Mutations of a nanobody directed against a streptococcal N-acetyltransferase

The target was [ribosomal protein bS18]-alanine N-acetyltransferase from Streptococcus, with the sequence: MSPLTSQEVYSFLSQVYPSGSPWTEAMIARDLEREDTHFWTVYQGAVLAALCVVQDLAGEQEILQLGVLPAYRGQGLARDLLLSLPGGEPYFLEVRESNQAARRLYESIGFVELGRRPNYYQNPKEDAVLMKGDLHGREDHSGL

The starting nanobody, numbered sequentially and not by an antibody scheme, was: EVQLVESGGGLVQAGGSLRLSCVASGIIFSSTPLAWYRQPPGNERDWVATISKTKTYYADSVKGRFTVSRDNAKNTLYLQMNSLEPEDTATYYCWDTGNNIWGQGTLVTVSS

Every structure and effect reported here came from computational prediction, and none was measured.

The first mutant carried N100L in the binder's CDR3, where Asn100 had made no consistent contact with the target. The mutation was predicted to make binding much stronger. Leu100 lay against target Val42 and Asp80, probably burying surface that the polar amide had covered poorly. The binder also shifted: its Tyr37 and Trp95 gained hydrogen bonds to the target's Leu83 backbone and Ser84, respectively, while its Ser52 and Lys53 lost theirs to the target's His38 and Leu32 backbone. This mutant became the parent sequence, the basis for further mutation.

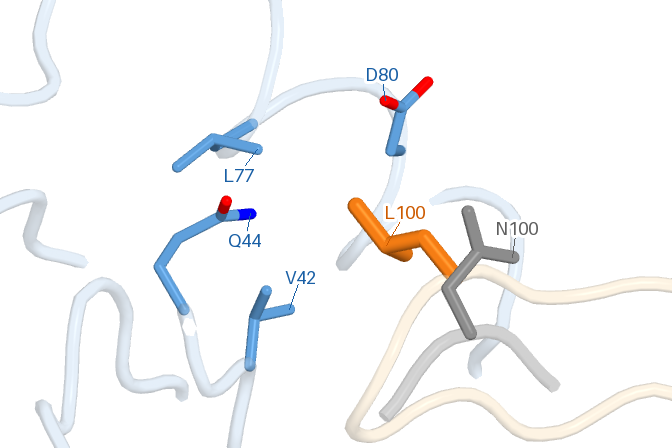
N100L beside target Val42, Gln44, Leu77 and Asp80, with the old side chain gray, the new one orange and target residues blue. Each close-up shows one of several predicted models, with close polar atoms joined by dashes; the discussion ignores those that don't recur across predictions.

S52Q/Y57A altered CDR2, where Ser52 had grazed target Trp40 and Tyr57 had rested on target Trp40 and Pro86. Predicted affinity declined steeply from that of the parent sequence. In a shifted pose, Gln52 met target Trp40 and hydrogen-bonded to the Phe39 backbone, while Ala57 retained only Pro86. Losing the aromatic ring may have outweighed the new bond, although this mutant did not separate the two effects.

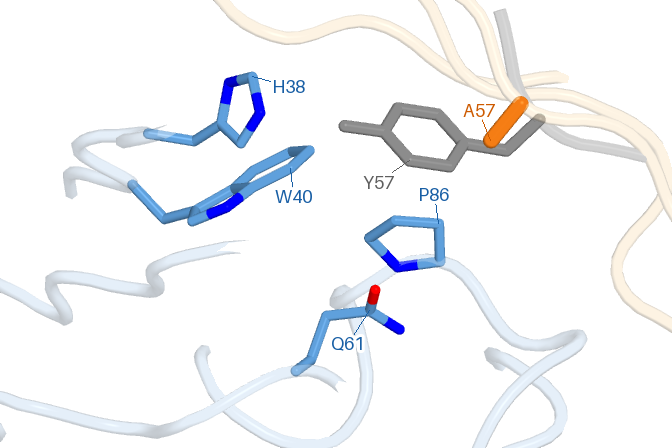
Y57A with target His38, Trp40, Gln61 and Pro86.

P33I replaced a CDR1 proline that lay against target Trp40. It yielded a binder modelled to hold the target far less firmly than the parent sequence did. Ile33 still touched Trp40, so the contacts did not explain the loss; the larger side chain may have fitted the space poorly.

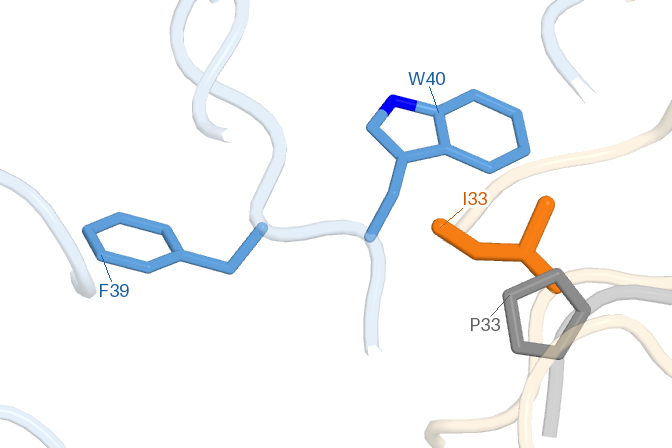
P33I beside target Phe39 and Trp40.

S31A/L100F changed Ser31 in CDR1, then without a stable contact, and Leu100, which covered target Val42 and Asp80. In the model, this mutant looked like a worse binder than the parent sequence. Ala31 brushed target Pro3 and Phe100 kept the leucine's partners, but binder Tyr37 and Trp95 lost their hydrogen bonds. The bulkier ring may have disturbed the binder's seating, a cost that a new salt bridge from binder Lys55 to target Glu89 apparently did not offset.

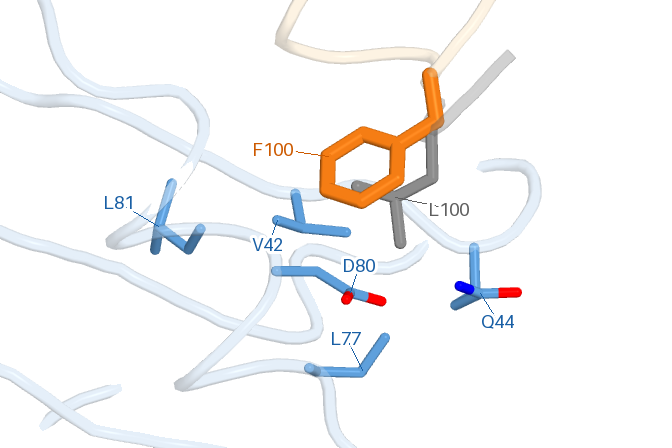
L100F among target Val42, Gln44, Leu77, Asp80 and Leu81.

S31L placed a larger, nonpolar side chain at the same unengaged CDR1 position. The mutant was expected to roughly equal the parent sequence in binding and was not retained. Leu31 reached target Pro3, but this contact near the target's N-terminus seemed to be worth little.

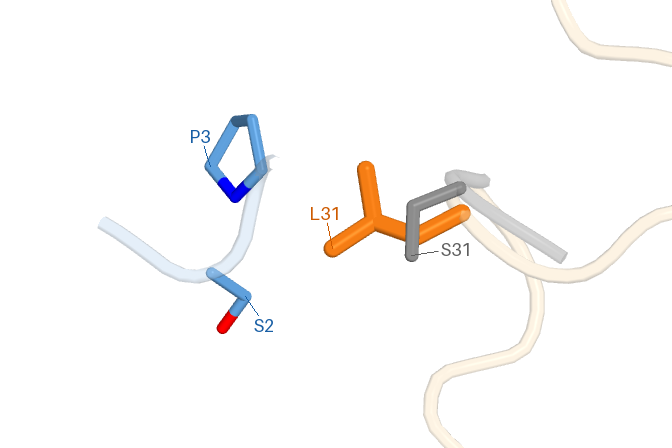
S31L near target Ser2 and Pro3.

L100R exchanged the leucine lying on target Val42 and Asp80 for arginine. Modelled with the target, the mutant appeared to be a much weaker binder than the parent sequence. It could not be placed reliably, so no contacts could be assigned. Although target Asp80 offered an opposite charge, the site probably suited a compact nonpolar group better than a long, charged one.

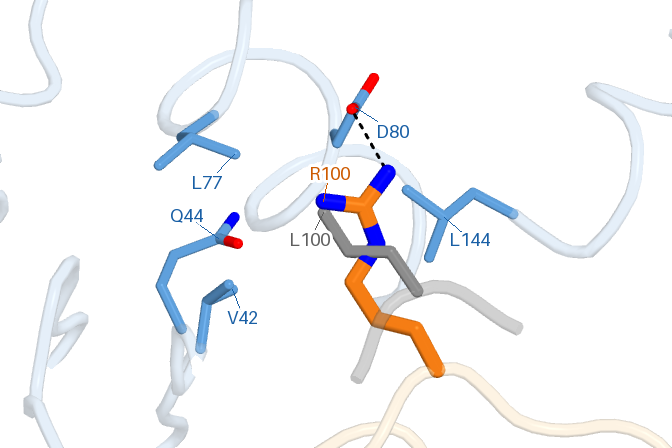
L100R with target Val42, Gln44, Leu77, Asp80 and Leu144.

S31R/Y57I changed the unengaged Ser31 together with Tyr57, which sat on target Trp40 and Pro86. On this prediction, the pair would make binding far weaker than that of the parent sequence. No dependable arrangement of the complex emerged. Removal of the ring at binder position 57 was again a plausible cause, but the added charge could not be excluded.

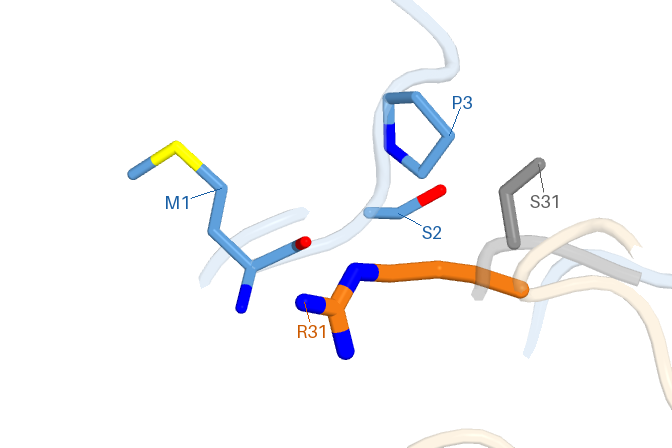
S31R, with the mutant superimposed on the earlier design's pose, near target Met1, Ser2 and Pro3.

S52Q/Y57W returned to the serine that grazed target Trp40 and the tyrosine that covered Trp40 and Pro86. Computed affinity improved, and the mutant became the parent sequence. Gln52 and Trp57 both lay against target His38 and Trp40; the glutamine also hydrogen-bonded to the target's Phe39 backbone, and the tryptophan kept the Pro86 contact. Binder Tyr37 lost its bond to target Leu83. Since S52Q/Y57A differed only at position 57, the contrast suggested that this ring-rich patch favored a broad aromatic partner. The glutamine's own share remained unresolved.

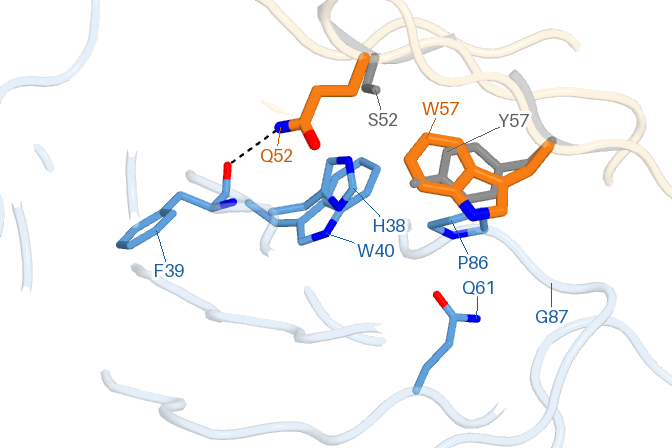
S52Q/Y57W with target His38, Phe39, Trp40, Gln61, Pro86 and Gly87.

T32I/G98D altered Thr32 in CDR1, which had no lasting contact, and Gly98 in CDR3, whose backbone hydrogen-bonded to that of target Tyr43. The resulting binder was predicted to grip less firmly than the parent sequence. Ile32 remained unengaged, whereas Asp98 kept the backbone bond, leaned on Tyr43 and hydrogen-bonded to target Thr41. Binder Glu44 gained a salt bridge to target Arg138, and binder Gln52 lost touch with target His38. Partial burial of the aspartate's charge, or a disturbance of CDR1 by isoleucine, might have outweighed the added contacts.

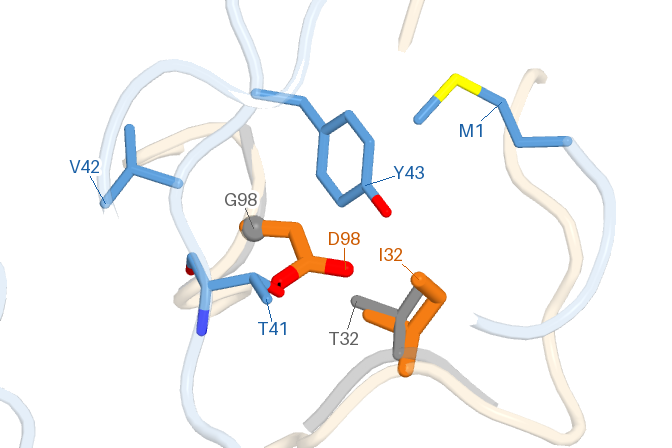
T32I/G98D with target Met1, Thr41, Val42 and Tyr43.

Q52V shortened the side chain that touched target His38 and Trp40 and bonded to the Phe39 backbone. The modelled mutant looked like a poorer binder than the parent sequence. Val52 kept only the Trp40 contact, suggesting that glutamine's reach and its hydrogen-bonding amide were useful along this target strand.

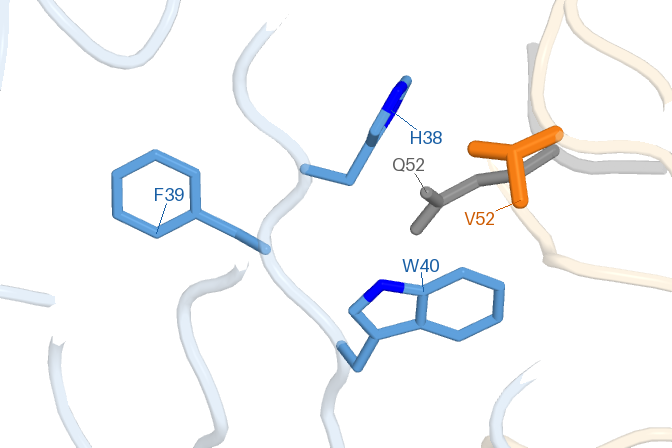
Q52V beside target His38, Phe39 and Trp40.

I27L/P33T changed two CDR1 residues: Ile27, which skimmed target Met1, and Pro33, which rested on target Trp40. The mutant was expected to bind about as well as the parent sequence, which was kept. Leu27 made no persistent contact and Thr33 stayed on Trp40, while binder Thr50 and Gln52 lost contact with target Pro86 and His38, respectively. Proline thus seemed dispensable, with threonine perhaps small enough to fit where isoleucine had not.

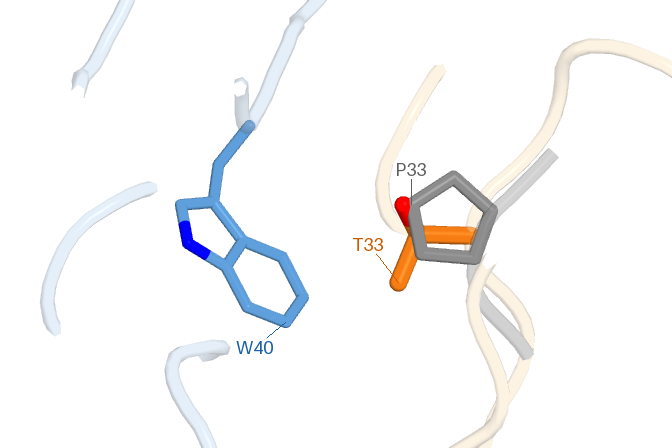
P33T against target Trp40.

S30K/N99D introduced charges at Ser30 in CDR1, which had no regular partner, and Asn99 in CDR3, which lightly touched target Met1 and Tyr43. In the modelled complex, the mutant seemed a far weaker binder than the parent sequence. Lys30 found no partner, and Asp99 only brushed Tyr43. Binder Tyr37 and Gln52 lost their packing against target His136 and His38, respectively. These modest changes did not readily explain so large a drop or identify the mutation responsible.

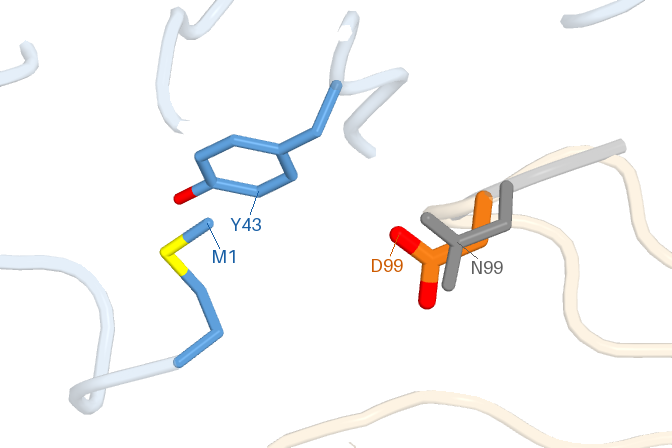
N99D near target Met1 and Tyr43.

G98N added an amide side chain to the glycine whose backbone paired with target Tyr43. This was predicted to strengthen binding, and the mutant became the parent sequence. Asn98 preserved the backbone bond, lay against Tyr43 and hydrogen-bonded to target Thr41. Binder Tyr37 regained its bond to the target's Leu83 backbone, and binder Ser61 formed one with target Glu139. Aspartate had made the same local contacts, so a neutral group may have been easier to bury, although T32I confounded that comparison.

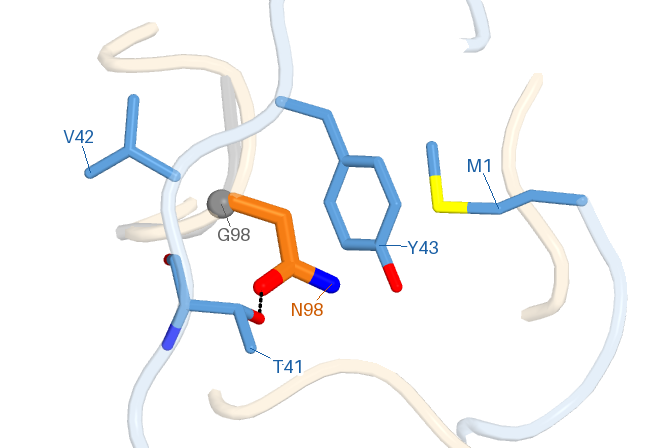
G98N with target Met1, Thr41, Val42 and Tyr43.

T50A/K53R altered CDR2 at Thr50, which touched target Trp40 and Pro86, and Lys53, which only just reached target Leu32. Predicted affinity showed no clear departure from the parent sequence, and neither mutation was kept. Ala50 merely grazed Pro86, while Arg53 hydrogen-bonded to target His38 and the backbones of Leu32, Arg34 and Thr37. Binder Ser61 lost its bond. Gains and losses may have cancelled, or each may have mattered little.

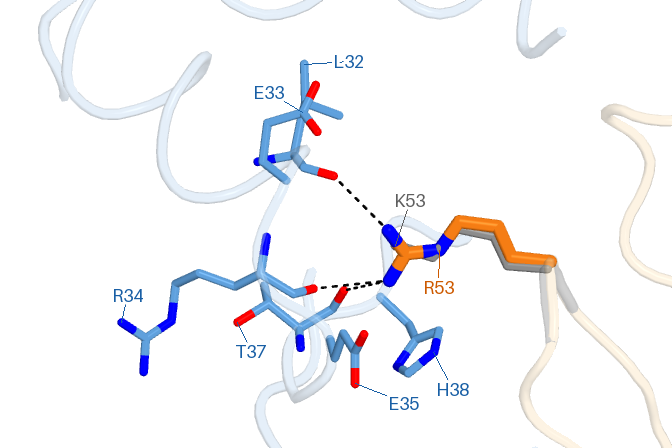
K53R beside target Leu32, Glu33, Arg34, Glu35, Thr37 and His38.

K53Y put an aromatic ring in place of the lysine bordering target Leu32. It gave a binder computed to hold on about as firmly as the parent sequence, which stayed in place. Tyr53 made no stable contact, and binder Gln52 lost touch with target His38. The lysine had apparently contributed little in this pose.

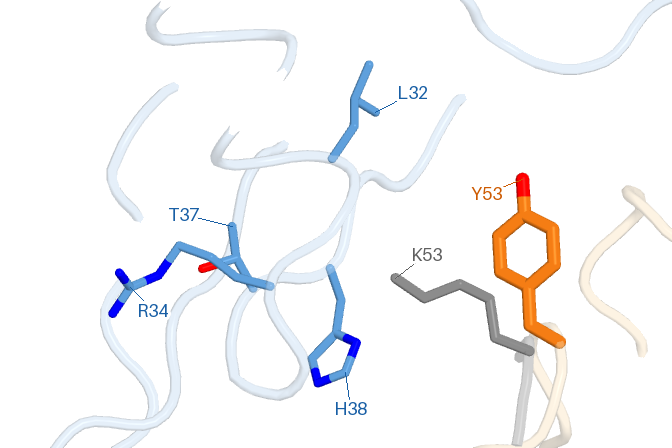
K53Y near target Leu32, Arg34, Thr37 and His38.

I28V trimmed a CDR1 side chain that lay on target Met1 and Ser2. By prediction, the mutant looked neither better nor worse than the parent sequence, and it was not carried forward. Val28 kept both partners and added target Pro3, while binder Tyr37 and Ser61 lost their hydrogen bonds. The smaller side chain seemed sufficient beside the target's N-terminus.

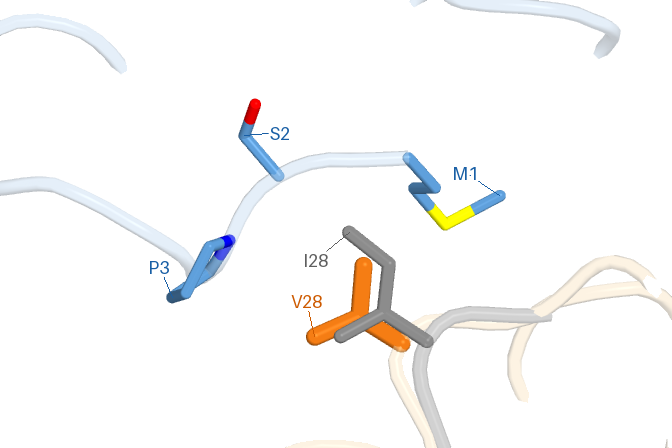
I28V with target Met1, Ser2 and Pro3.

I28Q/S31A changed the same isoleucine along with Ser31, which by now rested on target Pro3. The mutant was expected to approximately match the parent sequence and did not replace it. Gln28 touched only target Met1, Ala31 had no consistent partner, and binder Ser61 lost its bond. That these losses cost so little suggested that the contacts were peripheral.

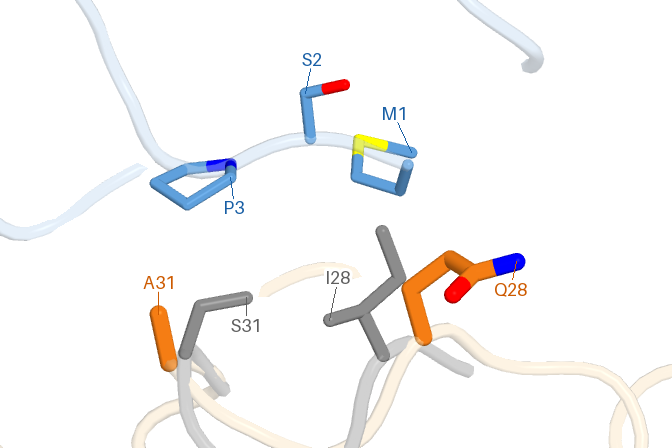
I28Q/S31A beside target Met1, Ser2 and Pro3.

S31P/L100I replaced the serine on target Pro3 and the leucine on target Val42 and Asp80. Modelled in complex, the mutant appeared to bind more weakly than the parent sequence. Pro31 and Ile100 kept the same partners, and only the bond from binder Ser61 to target Glu139 disappeared, so the contacts offered little explanation. Isoleucine's branching may have fitted less well, or proline may have constrained CDR1.

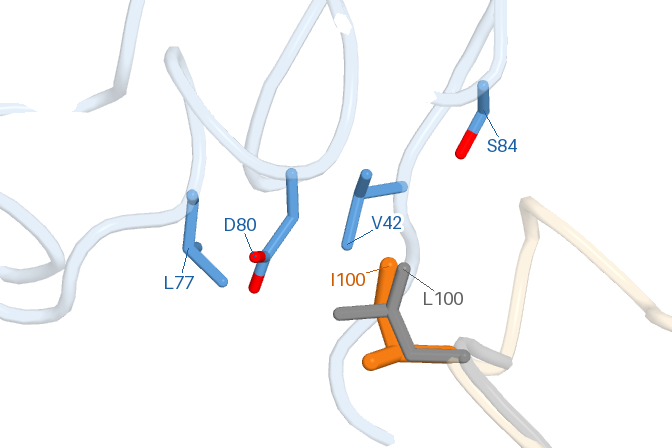
L100I among target Val42, Leu77, Asp80 and Ser84.

The best design overall carried S52Q/Y57W/G98N/N100L. It was predicted to bind far better than the starting nanobody, through a confidently modelled interface, and its sequence was: EVQLVESGGGLVQAGGSLRLSCVASGIIFSSTPLAWYRQPPGNERDWVATIQKTKTWYADSVKGRFTVSRDNAKNTLYLQMNSLEPEDTATYYCWDTNNLIWGQGTLVTVSS

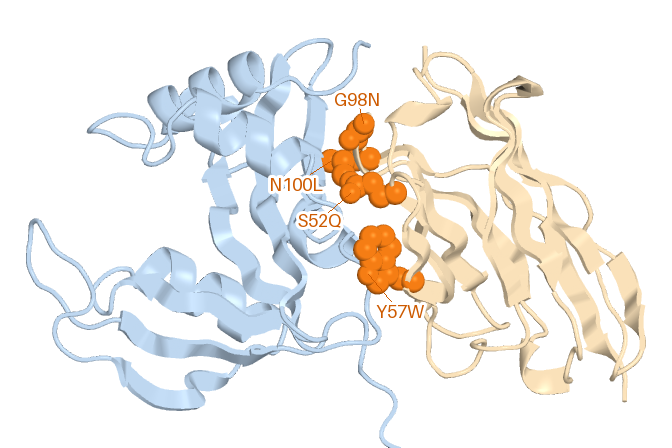
The whole final complex, with the target pale blue, the binder pale orange and side chains that differ from the start shown as orange spheres.

Taken together, the predictions favored a binder that engaged the target's strand residues from His38 to Tyr43 with both CDR2 and CDR3. In CDR3, they favored leucine at position 100 against target Val42 and Asp80, and a neutral amide at 98 that could bond to target Thr41 while preserving the backbone pairing with Tyr43. In CDR2, they favored a large aromatic side chain at 57 over target His38, Trp40 and Pro86, and glutamine at 52 reaching the target's Phe39 backbone. Binder Tyr37, Trp47, Trp95 and Thr97 supplied further contacts, but their importance was not tested.

The predictions argued against arginine at binder position 100, isoleucine at 33 and valine at 52. With less certainty, because the mutations came in pairs, they also disfavored phenylalanine or isoleucine at 100, loss of the ring at 57, and aspartate at 98 or 99. Extra contacts from binder positions 28, 31 and 53 brought no clear predicted gain, suggesting that the shape and polarity of a few central side chains mattered more than additional contacts at the rim.